Minibinder design against a DUF5655 domain-containing protein

Target, from the Chryseobacterium group (possibly one domain of the protein): MEAQNRTEYTNFMLKSENSEAVTKQFLAKAKEDFRVTKLPVFEAYIGIGNLFMAKHTGNVFSKMSYFTDGKGYLDSAISKSPGSLEIRFLRYTTQVEMPSFLGYNKNISEDKKFILDHYKESQDAVLVAQIRHFLKI

Starting binder, 77 residues: MSENEKIDKIIEKLSKKAFKLREEFLKARKSGDKERMEKLKVQIFDTLERIYELKVKKGDDLSSPPELQKVFDDVFG

The predicted pose of the binder on its target:
């Protein structure tokens, strides 16, 4: 993905924590990018957007719908591109930051191992810097 | 028994489980037992998610029943 588009996604994720309106914009962008490109990384962003919507929704079954869909999209992106450092990092940070009672925390060790084994091979300096910052390495 | 009646019976059992787990959560909250509260949150959320999945399978209206919404709100709200 182009550097400009990655910057926009990073900003969306930062702002979505506290804004349903931004989360809806984020989801619309991720869905369009996935529709146009079919790339699994945009499926991962759709997943994350759904998980933010689950946070913003008060109705319990609507929350469950978003949560179920969010996990499904993110895990599907991994399944389609298991060697993607970016998608592994997206799932890793998502699972680490989610409350443990939600039960979406089963891949933390697996994804962390993948990241540690492969991040030095990456030519994506921005992604590597993000990984080093999050993992404090 | 029809498939819908089987699913309804399972939903009823899971709903009763959710209500009982909520009562245990409230007791743990009163006693300040934070470890038990976290374990109960896991079980309650899982139980509500299983009810949701069965309602999807059955094709039910996905508006949450007020009593299950109360379980969620009391524990997670």

The target site comprises a helical stretch from Val60 to Thr68, the preceding loop residues Gly58 and Asn59, and a second helical patch from Ser100 to Leu102. The binder meets it with helix 2, helix 3 and the loop between them. All structures and effects here come from a prediction model, and real binding may differ.

Changes are always in the binder. Each mutant is built on and compared with the baseline, the best design so far.

1. Y52I+Q69L. Binder Tyr52 lies against target Phe61, Met64 and Ser65, hydrogen-bonding to the serine. Binder Gln69 touches target Asn59 and Val60 and hydrogen-bonds to the backbone of Gly58 and Val60. The pair is expected to hurt badly. No reliable pose emerges, perhaps because an aromatic ring and both polar groups disappear together.

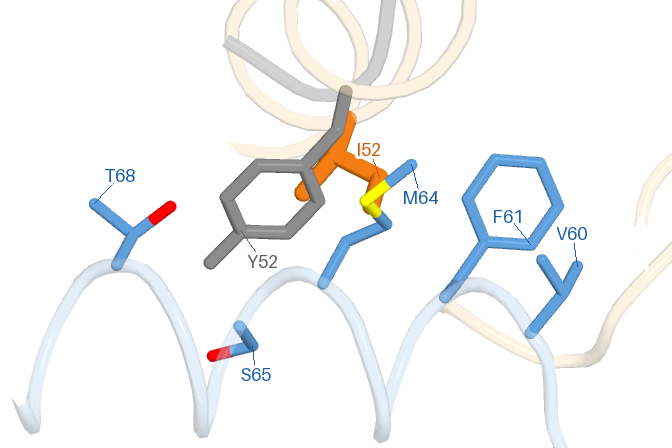
Y52I near target Phe61, Met64 and Ser65, with the old side chain gray, the new one orange and target residues blue. Throughout, dashed lines are the polar contacts of just the one model drawn; some don't hold up in repeat predictions, and the text doesn't count them.

2. L26F+F72W. Binder Leu26, in helix 1, makes no consistent target contact, while Phe72, in helix 3, rests on target Val60 and Lys63. This mutant is expected to help and becomes the baseline. Trp72 keeps those partners and also reaches target Met64. Phe26 stays off the interface, so the broader indole ring is the likelier cause, though neither change is tested alone.

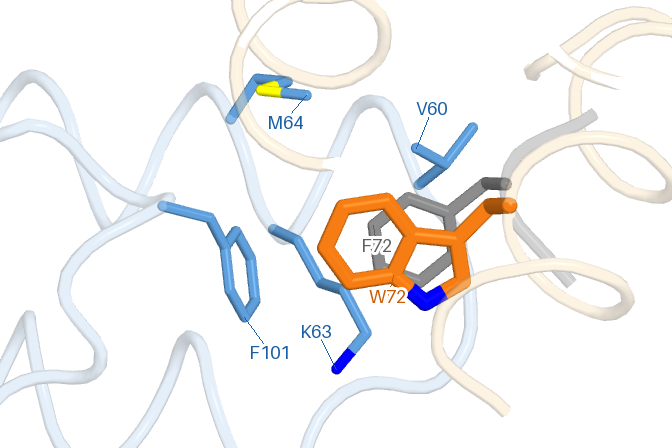
F72W with target Val60, Lys63, Met64 and Phe101.

3. Y52E+F76V. Binder Tyr52 covers target Phe61, Met64 and Ser65, and Phe76, near the end of helix 3, meets target Phe101. The changes are expected to hurt severely. The binder shifts: Glu52 now hydrogen-bonds to target Ser100 and touches Phe101, while Val76 only grazes Met64. Losing both rings probably undoes the original fit.

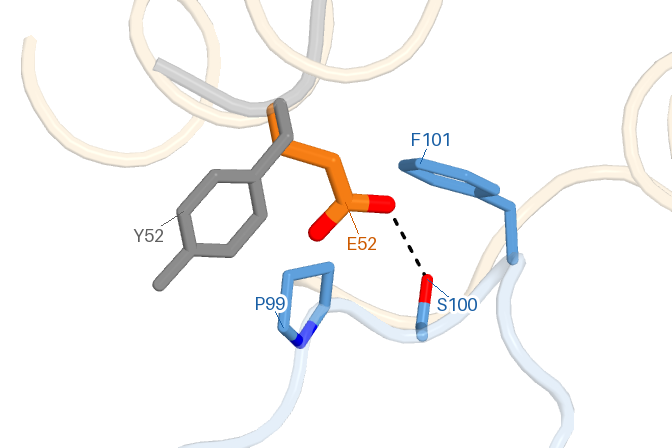
Y52E with target Pro99, Ser100 and Phe101, the old binder overlaid on the new pose.

4. E38L+K55I. In helix 2, binder Glu38 brushes target Ser100 and Lys55 leans on target Phe61. Little difference is expected, so the baseline stays. Leu38 only skims target Ser100 and Phe101, while Ile55 keeps the Phe61 contact, joined by binder Leu68. Lysine's hydrocarbon stem may already supply the packing that isoleucine offers.

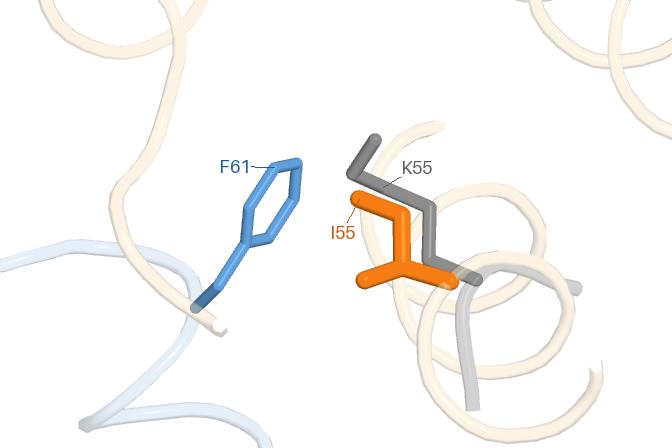
K55I beside target Phe61.

5. E49M+S64N. Binder Glu49, in helix 2, touches target Met64 and forms a salt bridge with Lys71. Binder Ser64, in the loop, hydrogen-bonds to target Asn59 and touches Phe61. The pair is expected to help, and both changes join the baseline. Met49 lies against target Met64 and Phe67, while Asn64 hardly reaches Asn59. Nonpolar packing at 49 plausibly outweighs the lost salt bridge and hydrogen bond.

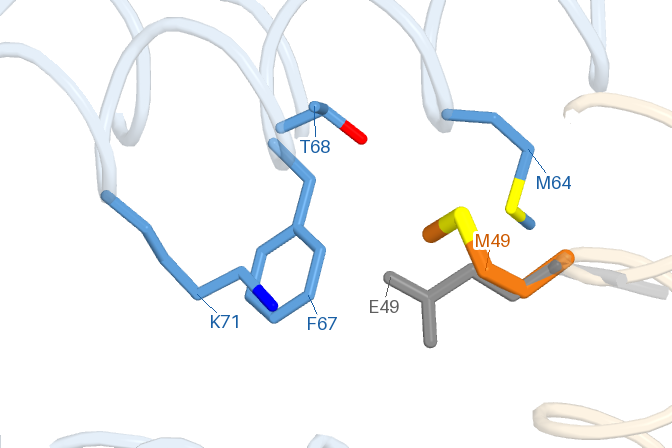
E49M with target Met64, Phe67, Thr68 and Lys71.

6. F45W+L68Q. Binder Phe45, in helix 2, sits among target Met64, Phe67, Phe101 and Leu102; Leu68, in helix 3, touches target Phe61. The mutant is expected to neither help nor hurt. Trp45 keeps the same partners, suggesting that either ring fits. Gln68 largely leaves Phe61 and binder Trp72 loses target Met64, but new hydrogen bonds from the binder's loop backbone to target Asn59 may compensate.

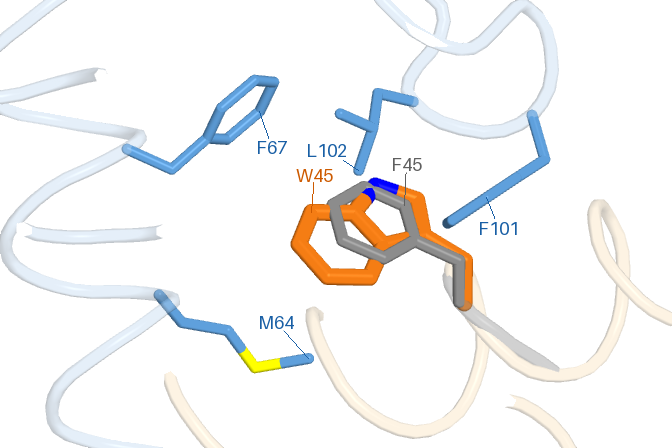
F45W among target Met64, Phe67, Phe101 and Leu102.

7. Y52Q+F76W. Binder Tyr52 spans target Phe61, Met64 and Ser65, and Phe76 contacts target Phe101. Together these changes are expected to hurt. Gln52 retains Phe61 and Met64 but not Ser65, and Trp76 stays on Phe101 while binder Lys41 loses it. Glutamine may be a poor stand-in for a flat ring, or the bulkier tryptophan may disturb the fit.

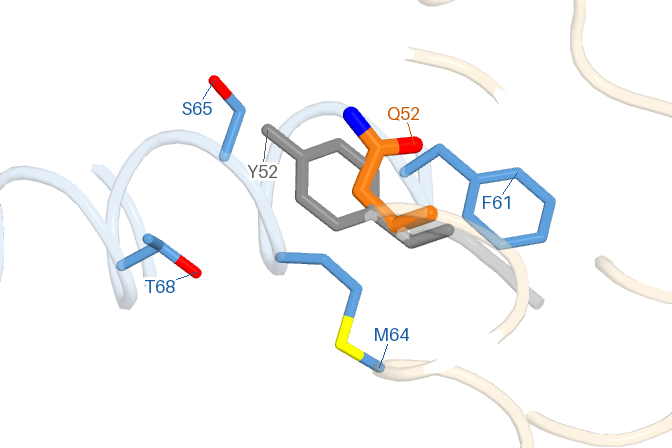
Y52Q with target Phe61, Met64, Ser65 and Thr68.

8. V71T+W72E. Binder Val71 has no regular target partner, whereas its neighbor Trp72 covers target Val60, Lys63 and Met64. The pair is expected to hurt greatly, and the model cannot place the binder with confidence. Glutamate could in principle pair with Lys63, but it probably cannot replace the ring's cover over the nonpolar residues.

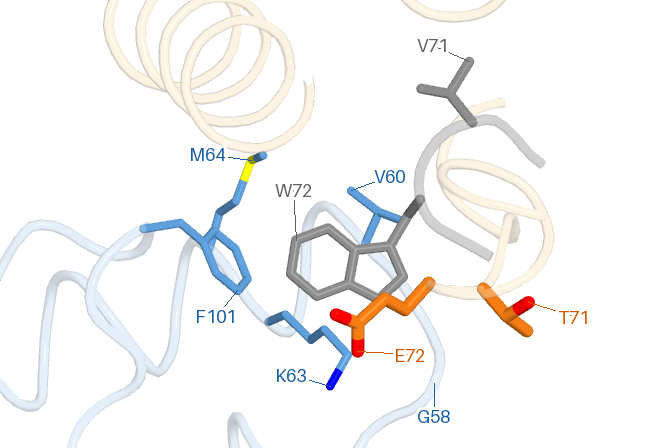
W72E and V71T with target Val60, Lys63, Met64 and Phe101.

9. L68I+F76S. In helix 3, binder Leu68 touches target Phe61 and Phe76 touches target Phe101. This combination is expected to hurt a lot. Ile68 still meets Phe61, but Ser76 has no lasting contact, and binder Trp72 loses target Lys63 and Met64. A small polar residue at 76 may leave this helix poorly seated.

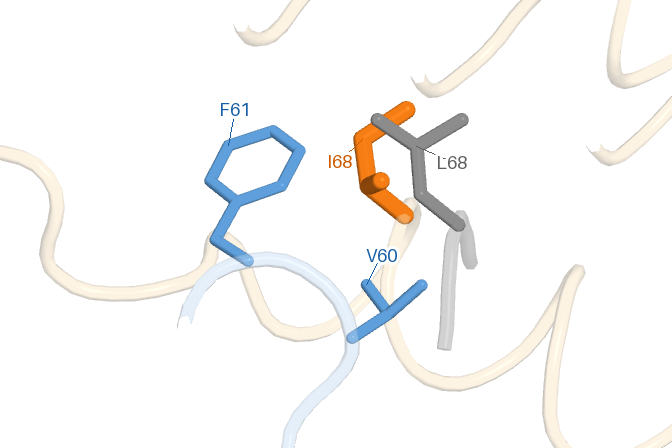
L68I beside target Val60 and Phe61.

10. K41R+Q69M. Binder Lys41, in helix 2, rests on target Phe101; Gln69 touches target Asn59 and Val60 and hydrogen-bonds to the backbone of Gly58 and Val60. The expected effect is about neutral. Arg41 keeps Phe101, and Met69 packs along target Gly58 to Val60. That packing, with new hydrogen bonds from binder Glu38, Leu62 and Asn64, may offset the lost glutamine bonds.

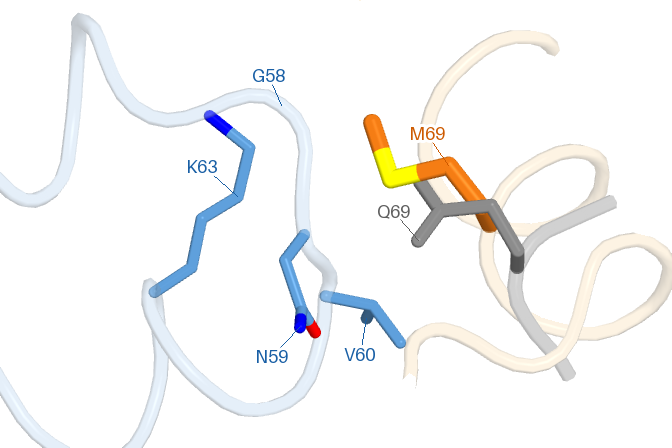
Q69M with target Gly58, Asn59, Val60 and Lys63.

11. L48K+L62Y. Binder Leu48, in helix 2, sits against target Met64, while Leu62, in the loop, grazes target Asn59 and Phe61. These changes are expected to hurt heavily. No dependable pose is found. Putting a charge against the nonpolar methionine is a likely cause, although the larger loop residue may contribute.

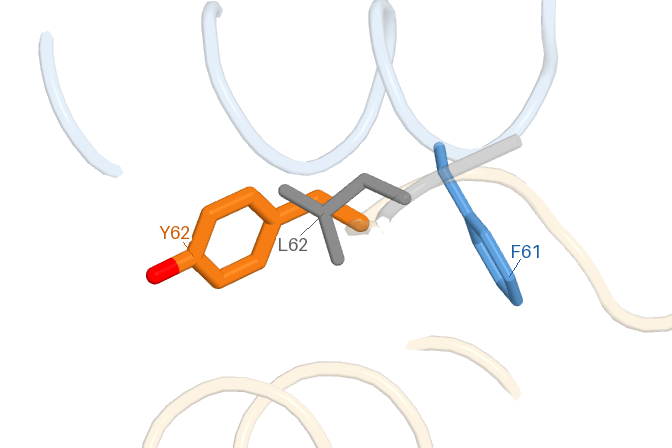
L62Y near target Phe61, the mutant overlaid on the earlier design's pose.

12. I51P+L62F. Binder Ile51, in helix 2, contacts target Phe61, and Leu62 lightly touches target Asn59 and Phe61. The mutant is expected to hurt sharply. Both new residues keep the same partners, so the contacts do not explain it. Proline lacks a backbone NH and may destabilize the helix.

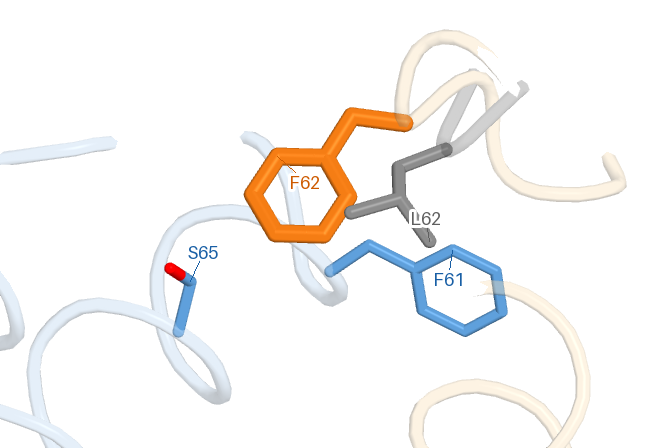
L62F with target Phe61 and Ser65.

13. M49V+W72F. Binder Met49 lies on target Met64 and Phe67, and Trp72 on target Val60, Lys63 and Met64. This pair is expected to hurt by a wide margin. Val49 loses Phe67 and Phe72 loses Met64, although binder Tyr52 regains its hydrogen bond to target Ser65. Both replacements are hydrophobic, so reach seems to matter as well.

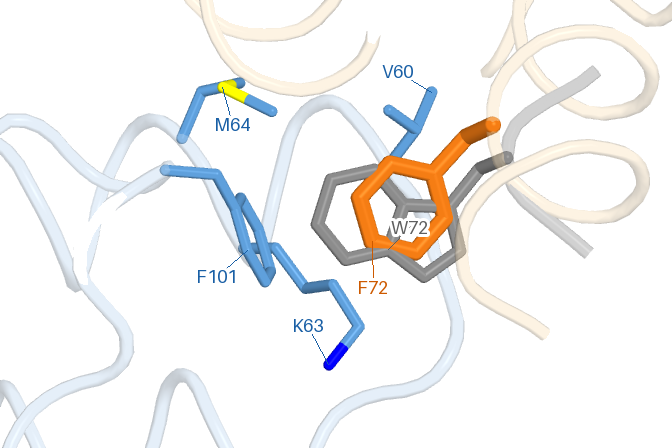
W72F with target Val60, Lys63, Met64 and Phe101.

14. F45I+P65L. Binder Phe45 bridges target Met64, Phe67, Phe101 and Leu102, and Pro65, in the loop, touches target Phe61. The changes are expected to hurt. Leu65 keeps Phe61, but Ile45 reaches only Leu102. Isoleucine is probably too small to span both patches, and losing proline may also loosen the loop.

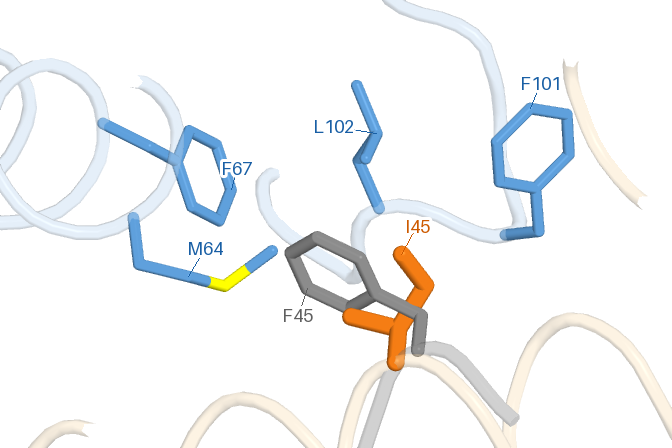
F45I among target Met64, Phe67, Phe101 and Leu102.

15. L48R+Y52A. Binder Leu48 and Tyr52, a helical turn apart, both touch target Met64, and the tyrosine also covers Phe61 and Ser65. Replacing them is expected to hurt badly. The binder has no convincing pose, plausibly because one change brings charge to a nonpolar surface while the other leaves it uncovered.

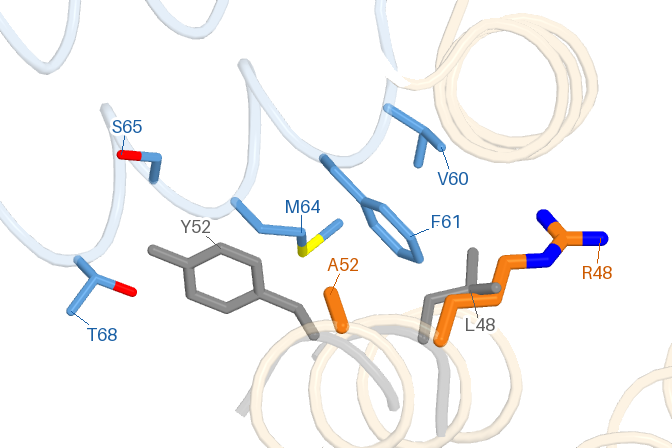
Y52A and L48R near target Phe61, Met64 and Ser65, the mutant overlaid on the earlier design's pose.

16. A18L+V42A. Binder Ala18, in helix 1, has no persistent target contact; Val42, in helix 2, touches target Phe101. No real change is expected, and the baseline stands. Leu18 remains off the interface and Ala42 still meets Phe101, so a methyl group may suffice there.

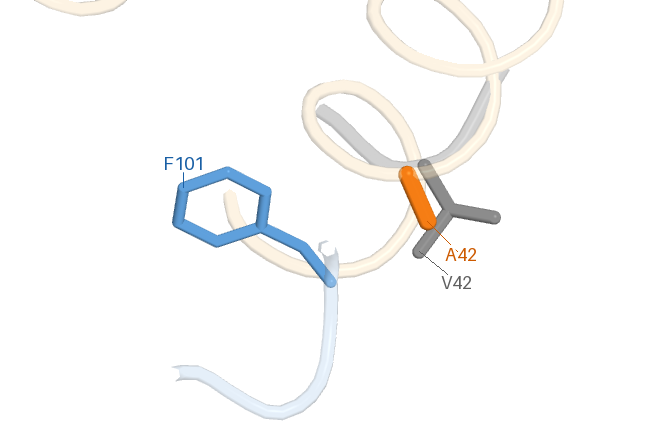
V42A beside target Phe101.

The best design is mutant 5, carrying L26F+E49M+S64N+F72W. It is predicted to be far better than the start, with a confidently modelled interface.

Final binder: MSENEKIDKIIEKLSKKAFKLREEFFKARKSGDKERMEKLKVQIFDTLMRIYELKVKKGDDLSNPPELQKVWDDVFG

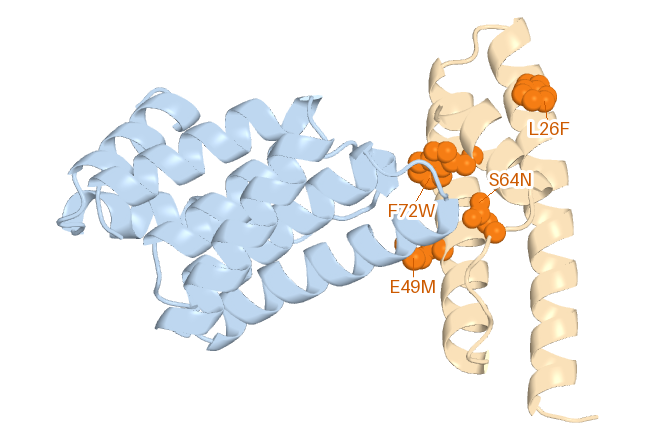
The final complex, with the target pale blue, the binder pale orange and side chains that differ from the start as orange spheres.

For this target, the predictions favor broad hydrophobic cover of Val60, Phe61, Met64, Phe67 and Phe101. Because changes come in pairs, each position's role is an inference. On binder helix 2, they favor Phe or Trp at 45, Leu at 48, a long nonpolar Met at 49 and Tyr at 52, all converging on target Met64. On helix 3, they favor Trp at 72, over target Val60, Lys63 and Met64, and Phe at 76, against target Phe101.

Binder positions 38, 41, 42, 55, 68 and 69 appear more tolerant, and the salt bridge to target Lys71 looks dispensable. The predictions argue against charge at binder positions 48, 52 and 72, smaller side chains at 45, 49, 52, 72 and 76, and proline within helix 2. Aromatic residues at 62 are doubtful, appearing only in mutants expected to hurt.